Designing a minibinder against a PAAR domain protein

The surface our binder covers at the outset is a patch of strands and loops, where acidic side chains sit beside hydrophobic ones, together with a tryptophan on a helix. It belongs to a zinc-binding Pro-Ala-Ala-Arg (PAAR) domain protein involved in type VI secretion in Enterobacterales.

Here is the target: MAAMGFYLRVGDLTTCGGKILTGDQTLSWYGVAGAREGDAVSCGQSPGTYKILGGTSDSWDEGRRLAGTLDSVSSCPCGARFIPSISDGYIKEDPAEEQAEKTQWLDLVTLHEKRAQREVDEKQRAEE

And here is our 64-residue starting binder: SLSFKEIIEIIYIAYKRNKKLGAELLSYYLKNGSIPPEKQKEMYKILKKYSIKLAKKLKEYIEQ

Predicted structure:
Amino acid sequence: MAAMGFYLRVGDLTTCGGKILTGDQTLSWYGVAGAREGDAVSCGQSPGTYKILGGTSDSWDEGRRLAGTLDSVSSCPCGARFIPSISDGYIKEDPAEEQAEKTQWLDLVTLHEKRAQREVDEKQRAEE
Amino acid sequence: SLSFKEIIEIIYIAYKRNKKLGAELLSYYLKNGSIPPEKQKEMYKILKKYSIKLAKKLKEYIEQ
């Protein structure tokens, strides 16, 4: 089972009436800076500057996960969620399916290494 | 010869050191056939986990 998430950018609103204030100017979504976990966000109910908490492991920018609708909340007292302005996004897979994919990948790497070693062993034996 | 994963890692290591160099290596490996078209979707998914900006570069090169 998978869910659709959307990336976020500067100016995107929160459910409490705040908005994302900062992003990475070198990461552009249609001319607007993209947001990551830790970027600044305002609150519609409380003064001050808050942070985007959490991000999607789907995509990274300069060592930070991208902010996404399924993975990010504001640190403001409201704990607000974000309202996306773009349709670019990601699929958030079921954790069990994600673990199975990682296991299959590790198995394939292991099989490839064993096959390569067997070819070396067979060549050495043929030279005896 | 370099495996698909080794090529991706080399591109990312270069990109971390010098973003222009990493992008040039990405273009080089695409143009010389080291990344067959059927692997490019998988490469995009993997590159996003390293750097969304590098993944966007891949998409740009493929669409040119």

Every structure and binding effect here is a computed prediction, and none is an experimental measurement.

1. We begin with K19→R and K53→H, and predicted binding is judged far worse than at the start. Both lysines form salt bridges with target E62, and K53, in binder helix 4, also pairs with target D24 and D61. A shorter, mostly neutral histidine probably suits that acidic cluster poorly, though either edit could be responsible.

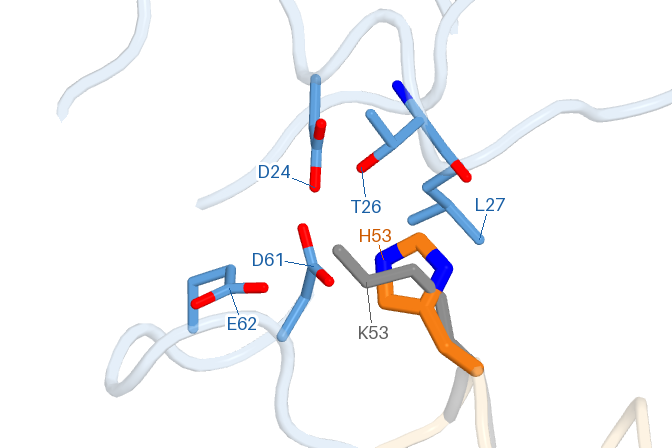
K53→H is laid onto the earlier pose near target D24, D61 and E62, with the old side chain gray, the new one orange and target residues blue. Only one of the repeated predictions is pictured each time, with dashes for its possible hydrogen bonds; the text follows the consensus of the predictions, so the two can differ.

2. So, K5→G, K48→L and K56→V versus the starting design: the variant is predicted to bind far more weakly. Binder K5 lies against target W105, K48 pairs with target D58, and K56 rests on target L27 and W29. The replacements give up charge and reach, and glycine may also loosen helix 1.

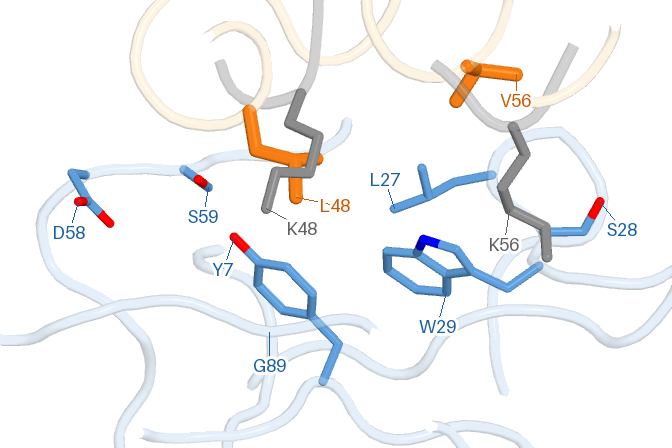
K48→L and K56→V appear with target L27, W29, D58 and S59.

3. Bearing E42→M, K48→R and I52→L, the binder is expected to bind less strongly. Binder E42 has no steady partner, whereas I52 nestles among target L27, W29 and L66. Even conservative edits at 48 and 52 may disturb the fit, but the variant cannot be placed reliably. We keep the starting design.

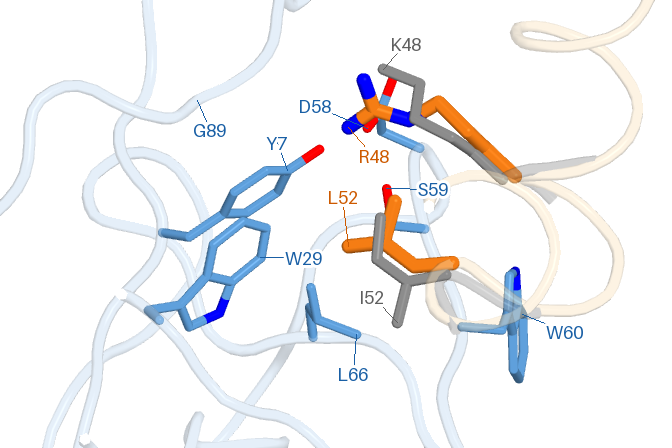
I52→L and K48→R are overlaid on the earlier pose near target W29, D58, W60 and L66.

4. With L2→Y, K5→Y and A23→K, the modelled binder holds the target more firmly. Position 2, previously an unengaged loop residue, now lies against target R115 and hydrogen-bonds to target E119. Position 5 trades target W105 for L108, while 23 stays off the interface. Binder I13 and R17 also gain contact with target V120, so broader coverage of the target helix plausibly helps. We carry all three edits forward.

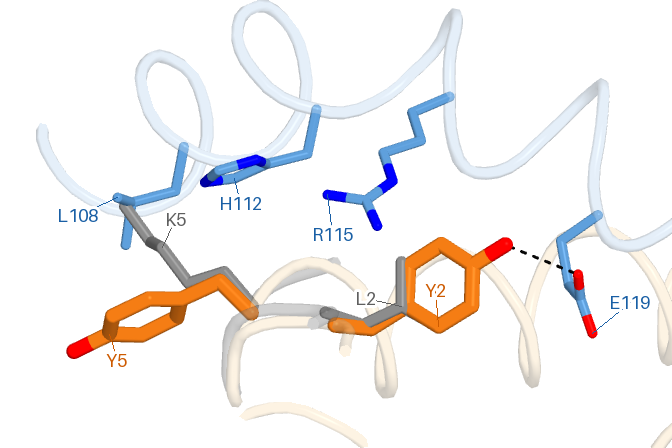
L2→Y and K5→Y appear with target L108, R115 and E119, the old binder laid onto the new pose.

5. Swap in E6→Q and K56→H, and we end up with a far weaker predicted binder. E6, in binder helix 1, hydrogen-bonds to target H112 and makes a salt bridge with target R115, which neutral glutamine cannot do. Histidine at 56 may also fall short of the backbone of target S28, the lysine's hydrogen-bond partner.

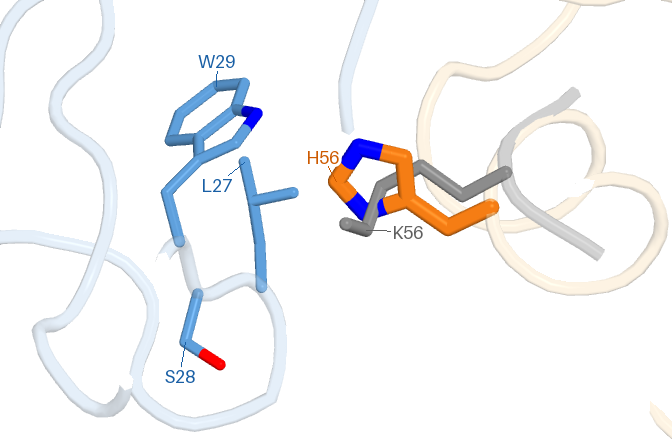
K56→H is shown beside target L27, S28 and W29.

6. The design with I10→R and K45→E is compared with the best design so far, and its computed binding is worse. Binder I10 sits against target A116 and E119, while K45, in helix 3, pairs with target E101. Arginine may fit awkwardly, and the reversed charge at 45 could turn attraction into repulsion.

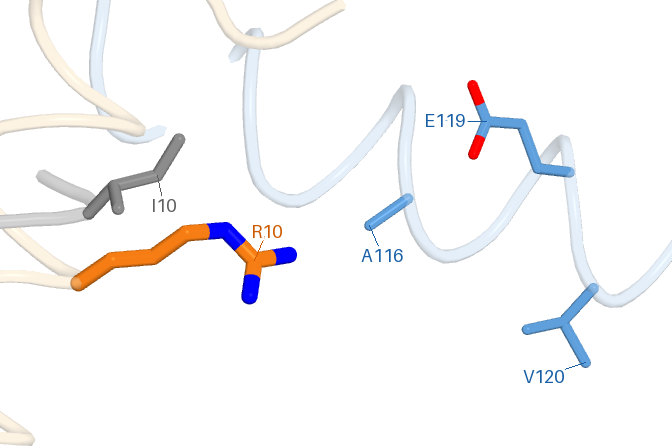
I10→R is shown with target A116, E119 and V120.

7. Now I7→K, S27→E and Y50→R versus the best design so far: predicted binding is far weaker. Only Y50, in binder helix 3, has a steady contact, with target W105. New charges at 7 and 27 might unsettle the binder's own fold, but this design cannot separate the three effects.

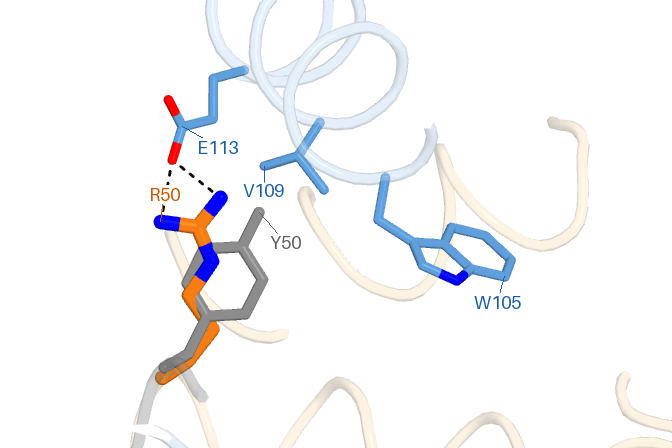
Y50→R appears with target W105, V109 and E113.

8. Bearing E9→Y, K45→R and K53→F, the binder is predicted to bind far less strongly. Binder E9 touches target V109, and arginine preserves the charge facing target E101. Phenylalanine, however, cannot replace the salt bridges of binder K53, making that edit a reasonable but unproven suspect.

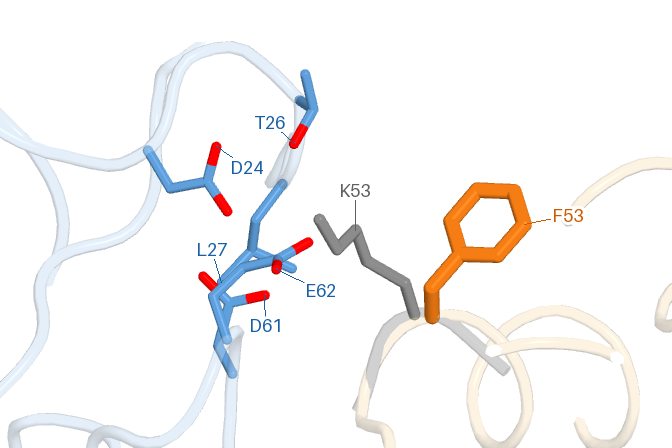
K53→F is laid onto the earlier pose among target D24, T26, D61 and E62.

9. With E9→L and L25→F, the binder is expected to hold the target more firmly. Where glutamate touched only target V109, leucine also meets target W105, H112, E113 and A116. In helix 2, phenylalanine keeps the contact with target K123 and adds target V120, and binder Y28 settles against K123 too. Added nonpolar packing seems to suit this target helix, and both edits stay.

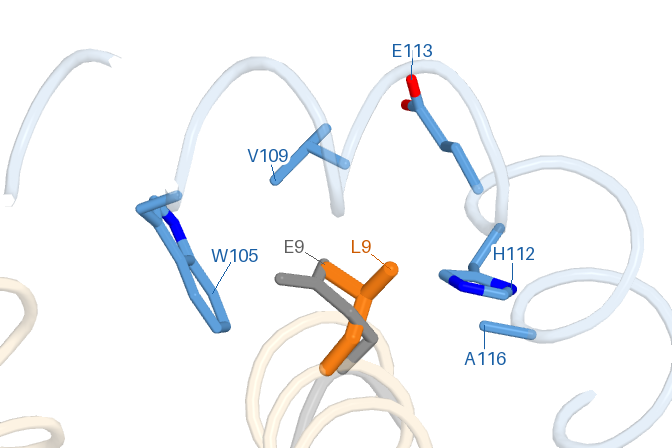
E9→L is shown among target W105, V109, H112, E113 and A116.

10. Swap in Y29→W alone, and the binder ends up far weaker in the prediction. This helix 2 tyrosine hydrogen-bonds to target E119. Tryptophan is bulkier and has no hydroxyl, so it probably loses that bond, crowds its neighbours, or both.

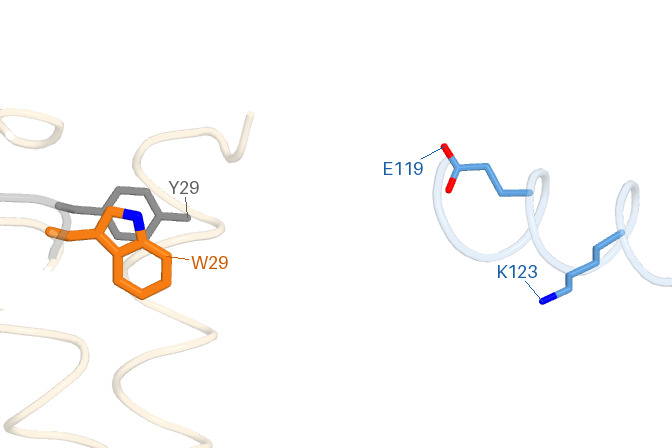
Y29→W appears beside target E119 and K123.

11. We set Y5→I, Y50→G and S51→V against the best design so far, and modelled binding is judged far worse. Binder Y5 covers target L108, Y50 packs and hydrogen-bonds with target W105, and loop residue S51 only grazes target W60. Losing both rings likely costs packing, and glycine may destabilize helix 3.

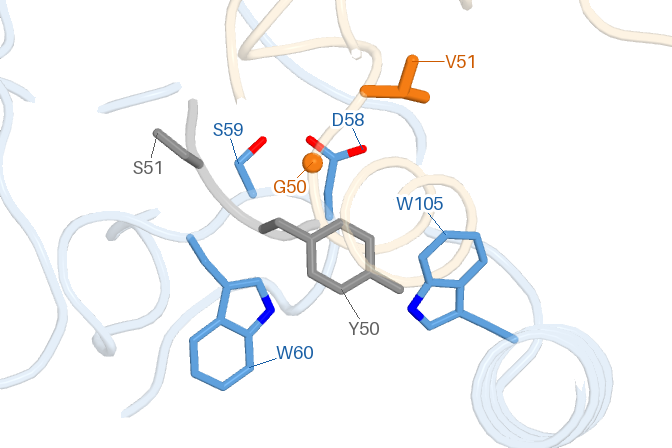
Y50→G and S51→V are overlaid on the earlier pose near target W60 and W105.

12. So, I10→L and I13→A versus the best design so far: computed binding is far weaker. Leucine keeps target A116 and E119, but alanine retains only target A116, losing Q117 and V120. Binder L9, Y28 and Y29 also lose contacts along that helix, although K48 gains a hydrogen bond to target Y7. Bulk at 13 may support the surrounding interface.

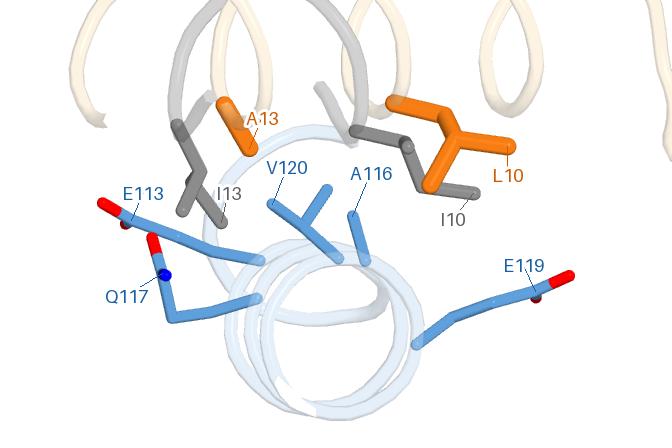
I10→L and I13→A appear with target A116, Q117, E119 and V120.

13. Bearing Y5→I and K19→T, the binder is expected to bind far less strongly. Isoleucine removes the ring lying on target L108, and threonine cannot maintain the salt bridge from binder helix 2 to target E62. Either loss could matter.

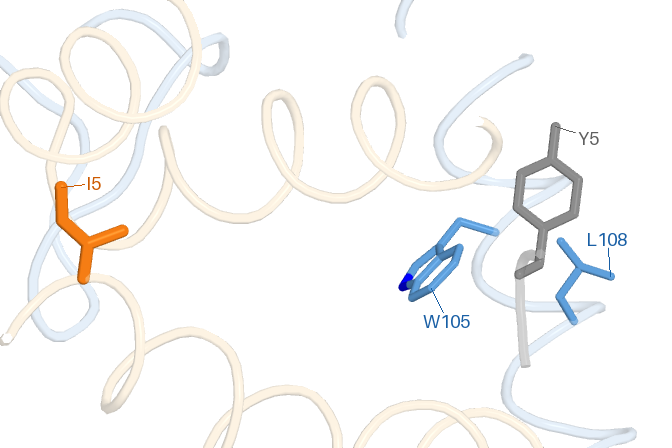
Y5→I is laid onto the earlier pose beside target W105 and L108.

14. With Y5→L and K48→Y, the modelled binder holds the target far less firmly. Again the ring on target L108 disappears along with a salt bridge, this time from binder helix 3 to target D58. We therefore cannot tell how much the tyrosine at 5 matters alone.

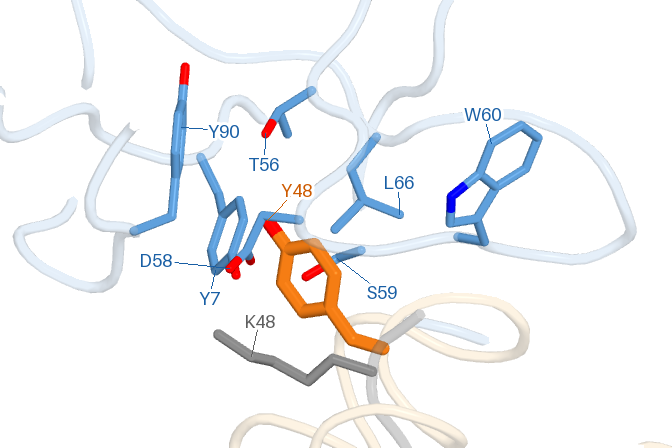
K48→Y is overlaid on the earlier pose near target D58, S59 and W60.

15. Swap in Y50→R by itself, and we end up with a far stronger predicted binder. Arginine gives up the hydrogen bond to target W105 but still lies against it, and takes over from binder K45 in pairing with target E101. Binder K49 now touches E101 too, and L9 reaches target L108. A long, positive side chain seems well matched to an aromatic ring beside an acid. This edit was also in design 7, where the companion edits or the earlier background presumably masked its value. We keep it.

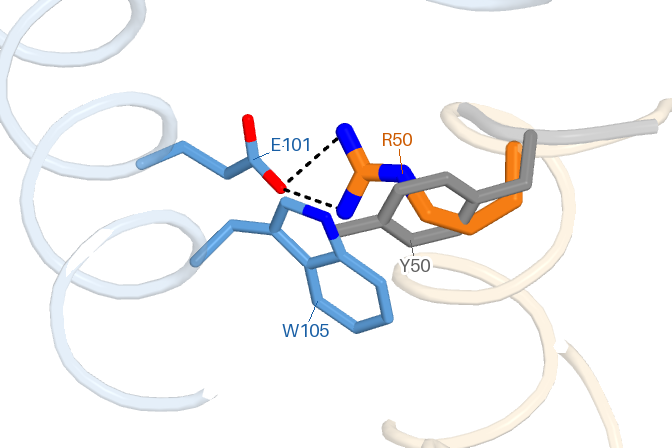
Y50→R is shown with target E101 and W105.

16. The design with Y28→R, K48→R and S51→N is weighed against the best design so far, and predicted binding is far worse. Position 28 exchanges packing against target K123 for a salt bridge with target E127, R48 still pairs with target D58, and N51 merely brushes the target loop. Meanwhile binder I8, Y29 and I52 lose their contacts with target W105, E119 and W29, respectively. Those losses apparently outweigh the new contacts.

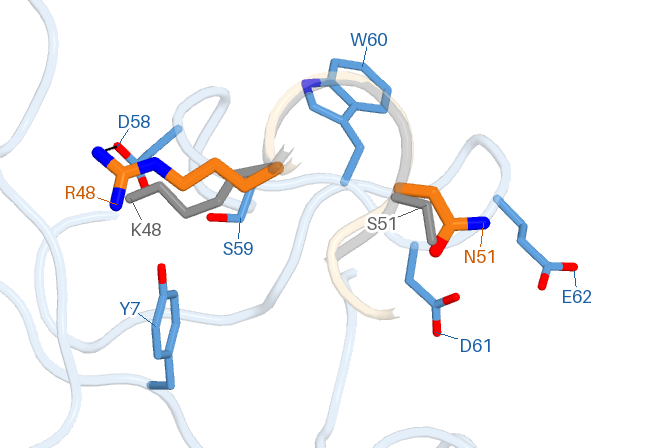
K48→R and S51→N appear with target D58, S59, W60, D61 and E62.

17. Bearing E6→D, L21→I and K56→Y, the binder is computed to bind far less strongly. Aspartate may be too short to reach target H112 and R115, isoleucine reshapes the side chain facing target Q124, and tyrosine may not fit where lysine lies across target L27 and W29. Without a dependable structure for the variant, these remain inferences.

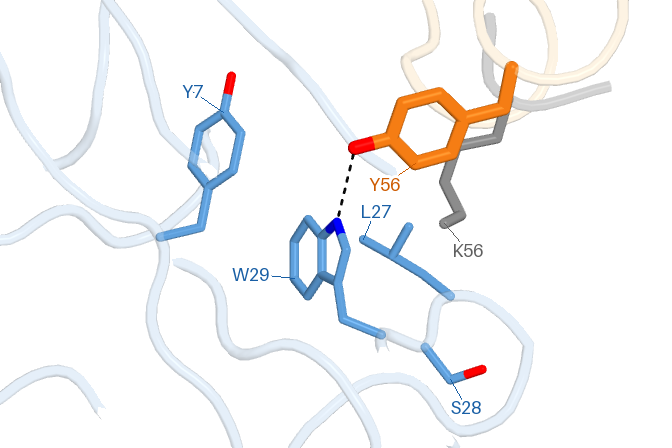
K56→Y is shown near target L27, S28 and W29.

The best design overall is design 15, predicted to bind far better than the start. It carries L2→Y, K5→Y, E9→L, A23→K, L25→F and Y50→R.

Here is its sequence: SYSFYEIILIIYIAYKRNKKLGKEFLSYYLKNGSIPPEKQKEMYKILKKRSIKLAKKLKEYIEQ

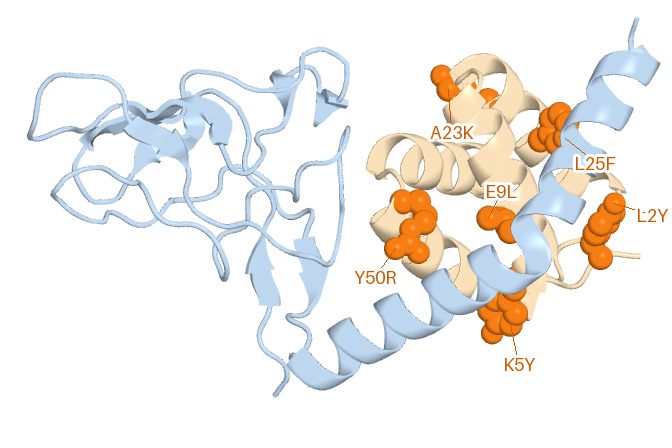
The whole final complex has the target in pale blue and the binder in pale orange, with side chains that differ from the start as orange spheres.

So what does this target want? Along its helix, the predictions favor broad packing: aromatic rings at binder positions 2, 5, 25 and 28, leucine at 9, and isoleucines at 10 and 13. They also favor well-placed polar groups, with binder E6 meeting target H112 and R115, Y29 meeting target E119, and R50 joining target E101 and W105. Only positions 29 and 50 are tested alone, so their evidence is the clearest.

On the strands and loops, the predictions favor keeping binder I52 in its hydrophobic patch, K56 across target L27 and W29, and lysines at 19, 48 and 53 facing the acids. They argue against stripping those charges, shrinking packed side chains, or assuming that a similar residue will fit as well as the one it replaces.